# Side-chain replacements in a minibinder against ribosomal protein bL9

An arginine on a helix of the target, large ribosomal subunit protein bL9 from Salinispora arenicola, formed salt bridges with both helices of the starting 78-residue minibinder. From that arginine, the site ran along a largely nonpolar helical face to neighbouring strands and loops. All structures and binding effects described here came from computation, not from experiment.

Target sequence: MKIILTQEVSGLGAPGDIVEVKNGYGRNYLLPQGFAIAWTKGAEKQVTLIKRARSAREIRDLGHANEVKGQLEGLKVTLKARAGDGGRLFGSVTAAEIVAAVKAAGGPTLDRRRLELPSHIKSIGSYPVRIKLHPEVTAAFDLSVVQG

Starting design: SNLDDILLMLYLTMMRPGQQIMLKRLRKADKMKDKKDRKKAKKKVKKRYKRFSKKVDKLMEKLKEMVEEMEEEEEEEQ

A model of the two together, with the target as the first chain:
Amino acid sequence: MKIILTQEVSGLGAPGDIVEVKNGYGRNYLLPQGFAIAWTKGAEKQVTLIKRARSAREIRDLGHANEVKGQLEGLKVTLKARAGDGGRLFGSVTAAEIVAAVKAAGGPTLDRRRLELPSHIKSIGSYPVRIKLHPEVTAAFDLSVVQG
Amino acid sequence: SNLDDILLMLYLTMMRPGQQIMLKRLRKADKMKDKKDRKKAKKKVKKRYKRFSKKVDKLMEKLKEMVEEMEEEEEEEQ
Repeated sequence: MKIILTQEVSGLGAPGDIVEVKNGYGRNYLLPQGFAIAWTKGAEKQVTLIKRARSAREIRDLGHANEVKGQLEGLKVTLKARAGDGGRLFGSVTAAEIVAAVKAAGGPTLDRRRLELPSHIKSIGSYPVRIKLHPEVTAAFDLSVVQG
Repeated sequence: SNLDDILLMLYLTMMRPGQQIMLKRLRKADKMKDKKDRKKAKKKVKKRYKRFSKKVDKLMEKLKEMVEEMEEEEEEEQ
């Protein structure tokens, strides 16, 4: 029998996948547990429409992600922070401060939740910062933390 | 893409209880001894489910339009 998964099922697939299963497995386990719905032409059509729109958005987002990567790679980012003797910072550098510094440098607006920060920004210096713009696109830029 | 995953999960989550009800009603209909009555009862169950499924489809069409409008607004702000 054909079914449409409603959630991840190990060995079968992900939500929205249409799979063929043995009749007993579908009728006595997957359907009663709510791990799948029965296949219908209407349900397949709706799931296919949602998946097709998802693919189109992913292609558009990839193109945009590559443009943002190009902007970041050409950018010098400087962040002013308070430091004591020897250049040790009084506080931590936050993702929000880095997003603001990129924007102040004339760069794109970034999503702070996608930043990958070194865990050791404790002093004045230059630090590599990575951002995952897309599952297939990661950008990297140098962050200059200076006395301000 | 986060909105697309939400749309997919919302559709599947709304369809699941309607299918559970349909399956339960079909099993009850299968217990009828008269073949003509059994066939008539199953037809009624499938008709009810079809009405439910159409309502979910209409809601999904509206939600898809909202997502498209949000994406167009984001592109224009860039």

Each variant was compared with the working design, the best obtained up to that point. Residues belong to the binder unless marked as the target's.

## L12->M and Q19->K

Combining L12->M with Q19->K greatly reduced predicted binding. In the first helix, L12 had rested against target T6 and P15, while Q19 had contacted target I37 and hydrogen-bonded to the backbone of target A38. The variant could not be placed reliably, and the effects of the two replacements could not be separated.

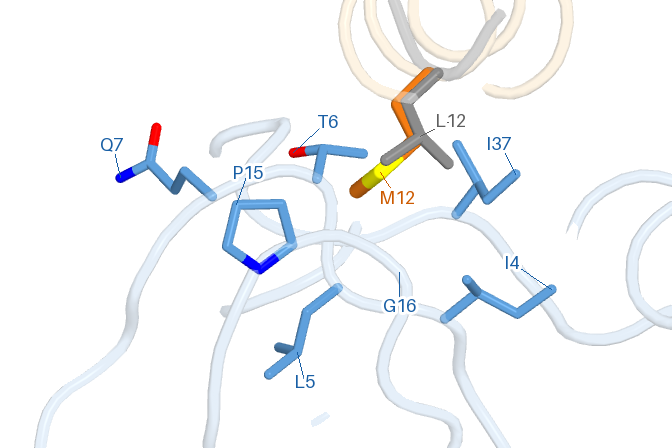
L12->M overlaid on the earlier pose, with the old side chain gray, the new one orange and target residues, including T6, P15 and I37, blue. Each close-up shows one of several predicted models, with close polar atoms joined by dashes; the description keeps to bonds found in a majority of the models.

## Y11->W and Q19->L

With Y11->W and Q19->L, predicted binding was sharply reduced. Y11 had lain against target A43, Q46 and V47. A bulkier indole may have fitted poorly there, and leucine lacked the polar amide of Q19, but no dependable complex emerged to test either explanation.

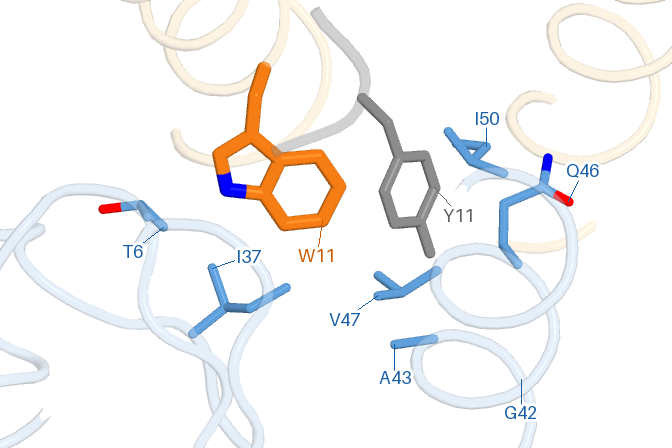
Y11->W overlaid on the earlier pose, near target A43, Q46 and V47.

## E71->L

E71->L left predicted binding essentially unchanged. This second-helix position lost its salt bridges to target R57 and R60 but still touched R57. Nonpolar contact may have offset the lost charge pairing. The starting sequence remained the working design.

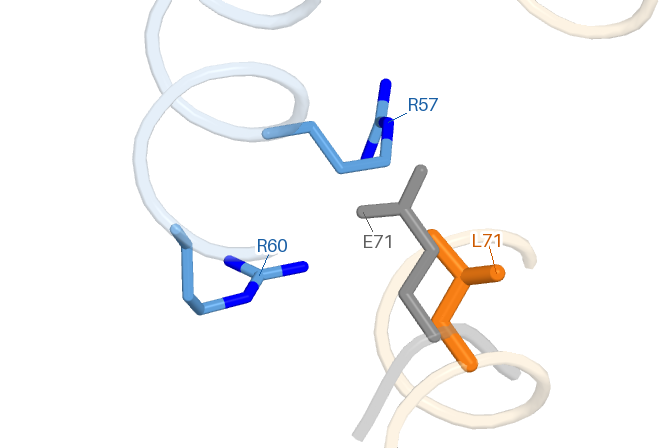
E71->L beside target R57 and R60, with the old binder overlaid on the new pose.

## R16->K and L23->V

Predicted binding was about the same after R16->K and L23->V. Lysine preserved the positive charge and the contact with target G34, whereas the shorter valine lost hold of target L31. Q19 gained contact with that leucine, and Q20 moved its hydrogen bond from the backbone of target L31 to that of P32, possibly compensating. Neither replacement was kept.

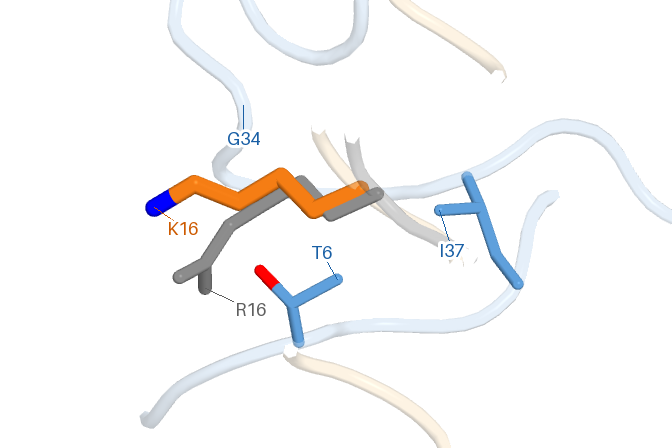
R16->K near target T6, G34 and I37.

## Q19->M and L23->V

Q19->M with L23->V made no appreciable difference to predicted binding and was not retained. Methionine lay against target L31, I37 and A38, and valine reached target L31 and P32. The hydrogen bond to target A38 disappeared, while binder R27 gained one to the backbone of target R27. The Q19 hydrogen bond therefore seemed dispensable when other contacts replaced it.

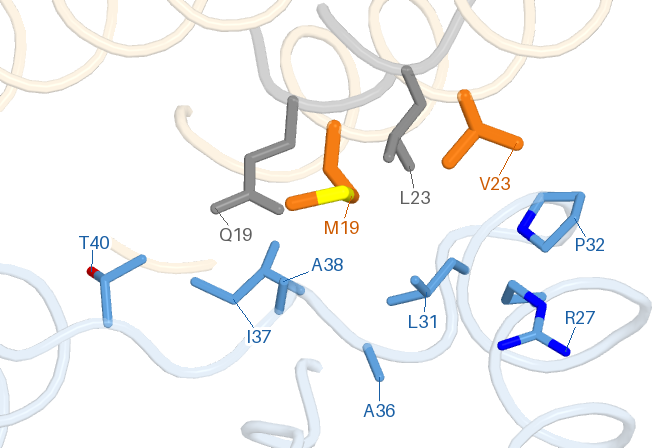
Q19->M and L23->V with target L31, P32, I37 and A38.

## D5->N and M9->I

A large reduction in predicted binding followed D5->N and M9->I. D5 had formed a salt bridge with target R54, and M9 had leaned on target P15. Removing the charge or substituting a branched side chain for flexible methionine could have been responsible, but the variant's binding geometry was too uncertain to tell.

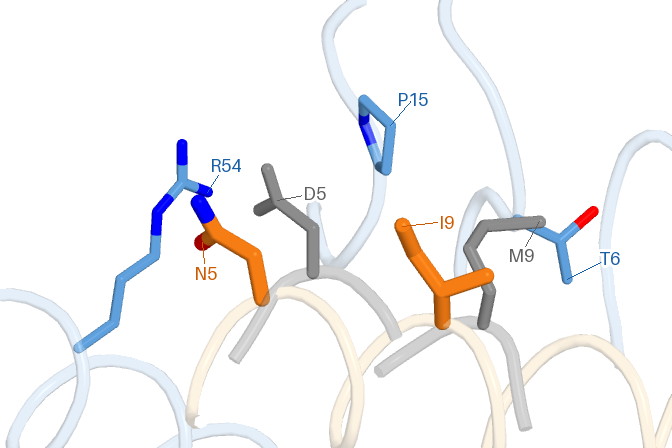
D5->N and M9->I with target T6, P15 and R54.

## D57->N and E68->P

After D57->N and E68->P, predicted binding was effectively unchanged. Position 57 only grazed target Q46 with either side chain, and position 68 had no lasting contact before or after. Proline often disturbs helices, yet no net penalty appeared. The pair was not carried forward.

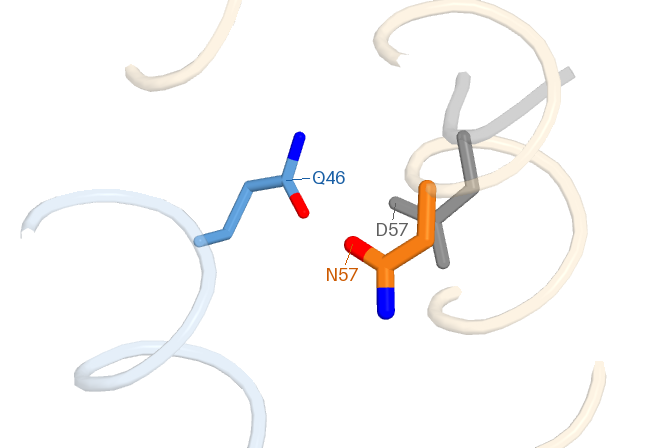
D57->N beside target Q46.

## D4->L and E75->Y

D4->L and E75->Y together improved predicted binding and entered the working design. Position 4 gave up its salt bridge to target R57 and nestled against target A53 and R54. Tyrosine lay against target R60 in place of another salt bridge, and D57 settled onto target Q46. Covering the alanine and the arginines' hydrocarbon stems may have been worth more than exposed ion pairs, although neither replacement was tested alone.

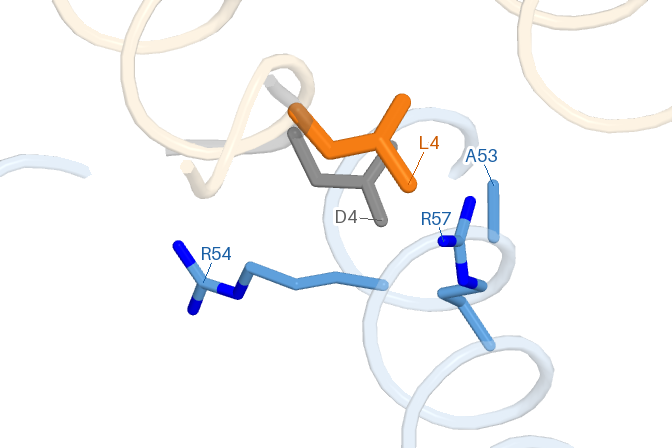
D4->L among target A53, R54 and R57.

## E74->M

With E74->M, predicted binding stayed level, and glutamate was retained. The salt bridge from E74 to target R57 vanished and methionine found no stable partner, but E72 gained a salt bridge to target R60, perhaps balancing the loss.

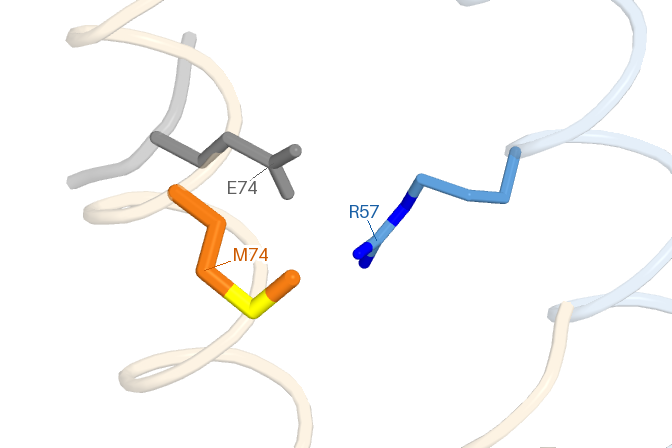
E74->M near target R57.

## E71->L alongside L4 and Y75

In this background, E71->L improved predicted binding and was adopted. Leucine lost the salt bridge to target R57 but remained against that arginine and hydrogen-bonded to it through the binder backbone. Y75 also reached target R57, and R16 gained hydrogen bonds to target T6 and G34. The same replacement had earlier been neutral, suggesting that its value depended on its neighbours. Glutamate was no longer paired with target R60 here and may have been cheaper to give up.

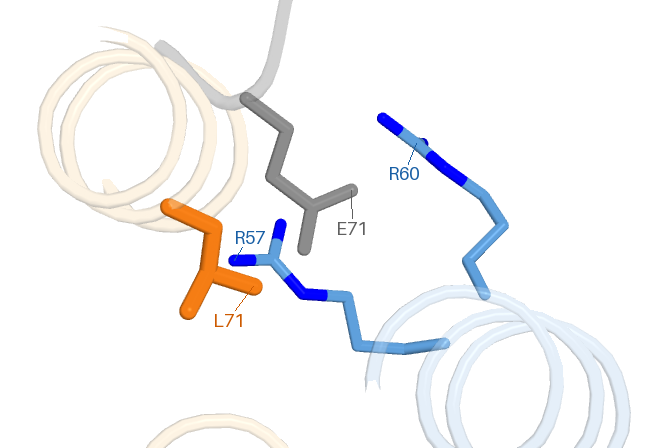
E71->L with target R57 and R60.

## K64->H and M70->K

Predicted binding improved with K64->H and M70->K, and both were carried forward. K64 had only brushed target Q46, L49 and I50, whereas histidine sat against L49 and I50. Position 70 made no persistent contact in either form. E68 and E72 gained salt bridges to target R57, while the recent R16 hydrogen bonds and the contact between Y75 and target R57 lapsed. A ring plausibly suited the nonpolar patch better than lysine, but its contribution was not isolated.

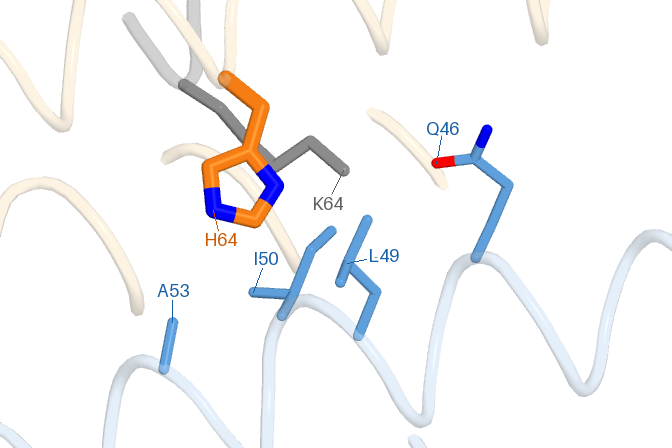
K64->H near target Q46, L49, I50 and A53.

## L4->V and Y75->S

The replacements L4->V and Y75->S strongly reduced predicted binding. Valine touched target I50 and R54 but no longer A53. Serine scarcely reached target R60, where tyrosine had covered both R60 and H64 of the target. L7 also lost contact with target I50, and E68 and E72 lost their salt bridges to target R57. The smaller side chains apparently could not sustain this end of the interface.

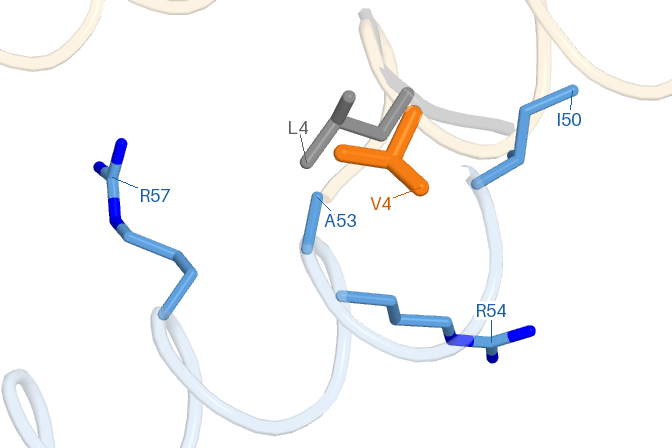
L4->V among target I50, A53, R54 and R57.

## M60->V and E61->K

No clear change in predicted binding came from M60->V and E61->K, and neither was kept. Methionine had skimmed target Q46 and I50, and valine met Q46 more firmly. Position 61 stayed at the margin of target Q46, which may explain why its charge reversal was tolerated.

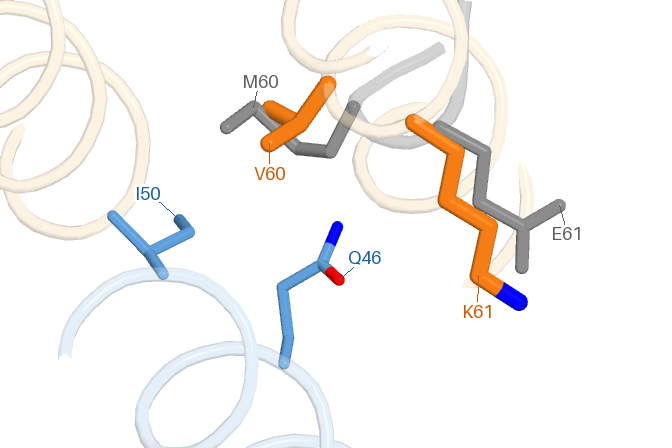
M60->V and E61->K near target Q46 and I50.

## L23->V and Y49->F

Pairing L23->V with Y49->F reduced predicted binding. Target L31 lost both its contact with position 23 and its backbone hydrogen bond from Q20. Neither aromatic residue at position 49 engaged the target consistently. V23 had been tolerated earlier, when Q20 found a new partner, so the reduction could have reflected missing compensation or an effect of F49 within the binder.

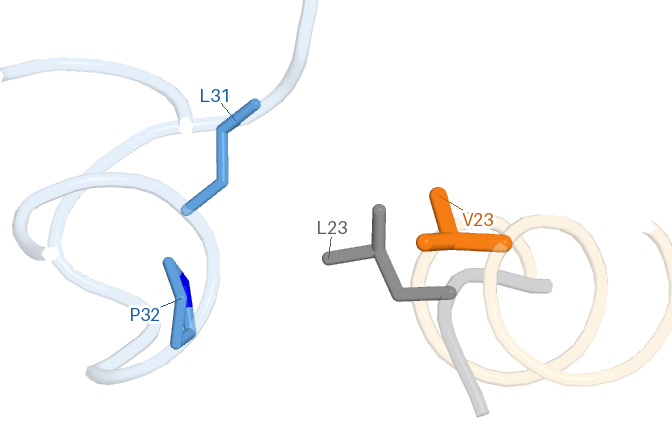
L23->V beside target L31 and P32.

## D5->V and L71->K

Predicted binding was greatly reduced by D5->V and L71->K. D5 had paired with target R54 and L71 had rested on target R57, but the variant yielded no trustworthy arrangement. Valine could not form the salt bridge, and lysine may have been repelled by the target's arginines.

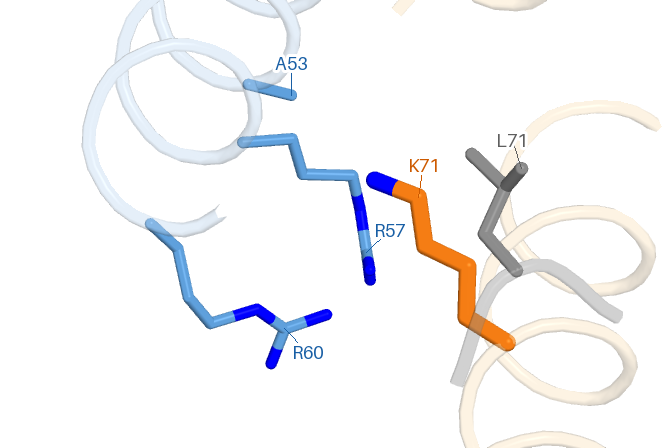
L71->K overlaid on the earlier pose, near target A53, R57 and R60.

## S53->A and E69->A

S53->A and E69->A left predicted binding much as it was and were not adopted. Neither second-helix position held a sustained contact with the target before or after, consistent with the neutral result.

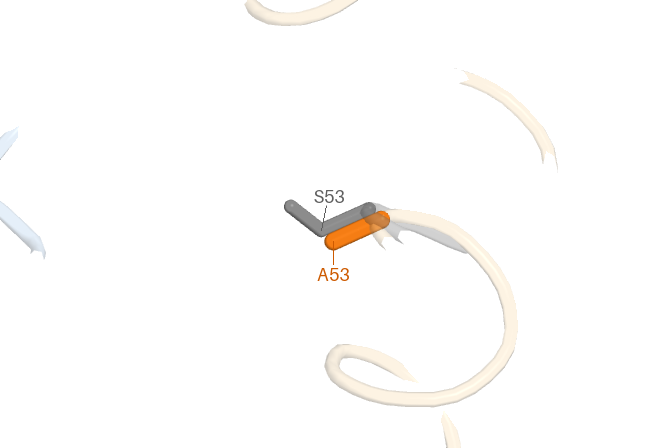
S53->A, with no target residue close enough to be drawn.

## E72->D and Q78->H

With E72->D and Q78->H, predicted binding was about unchanged, and the working design stood. Aspartate preserved the salt bridges to target R57 and R60. At the binder's terminus, histidine made only glancing contact with target H64, suggesting that the hydrogen bond Q78 had made there contributed little.

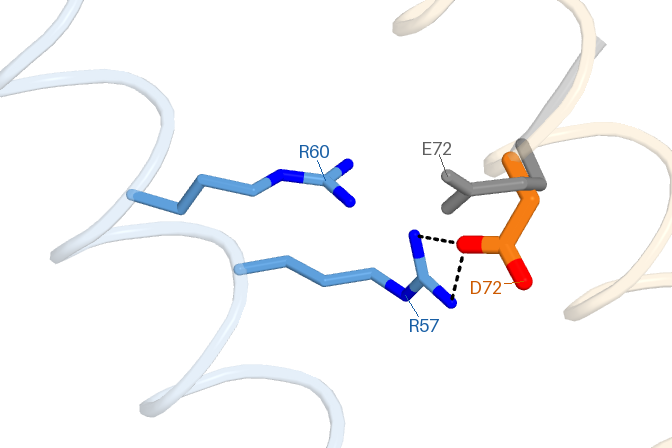
E72->D with target R57 and R60.

## The final design and what the predictions favored

The best design carried D4->L, K64->H, M70->K, E71->L and E75->Y. Its predicted binding was greatly improved over the start, and its interface was modelled with confidence.

Final design: SNLLDILLMLYLTMMRPGQQIMLKRLRKADKMKDKKDRKKAKKKVKKRYKRFSKKVDKLMEKLHEMVEEKLEEEYEEQ

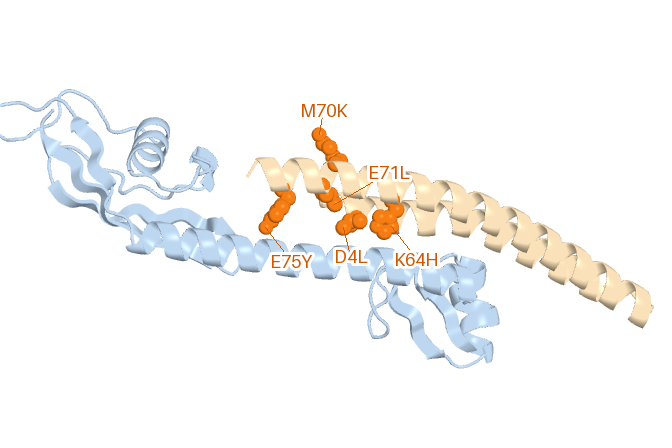
The final complex, with the target pale blue, the binder pale orange and side chains that differ from the start as orange spheres.

In the models, the first helix carried a largely nonpolar interface: L7, L8 and Y11 met the target helix, M9 and L12 met target P15, and M15 and Q19 met target I37. The predictions favored preserving this face, along with an acid at position 5 for target R54 and leucine at 23 for target L31. Position 19 accepted glutamine or methionine.

Along the target helix, the predictions favored leucines at 4 and 71, histidine at 64 and tyrosine at 75, with acids at 68 and 72 pairing with the arginines. They disfavored shrinking positions 4 and 75 together, as well as combinations that neutralized D5, put lysine at 19 or 71, or altered M9, Y11 or L12. Most of these preferences rested on paired replacements, so they applied more securely to combinations than to single residues.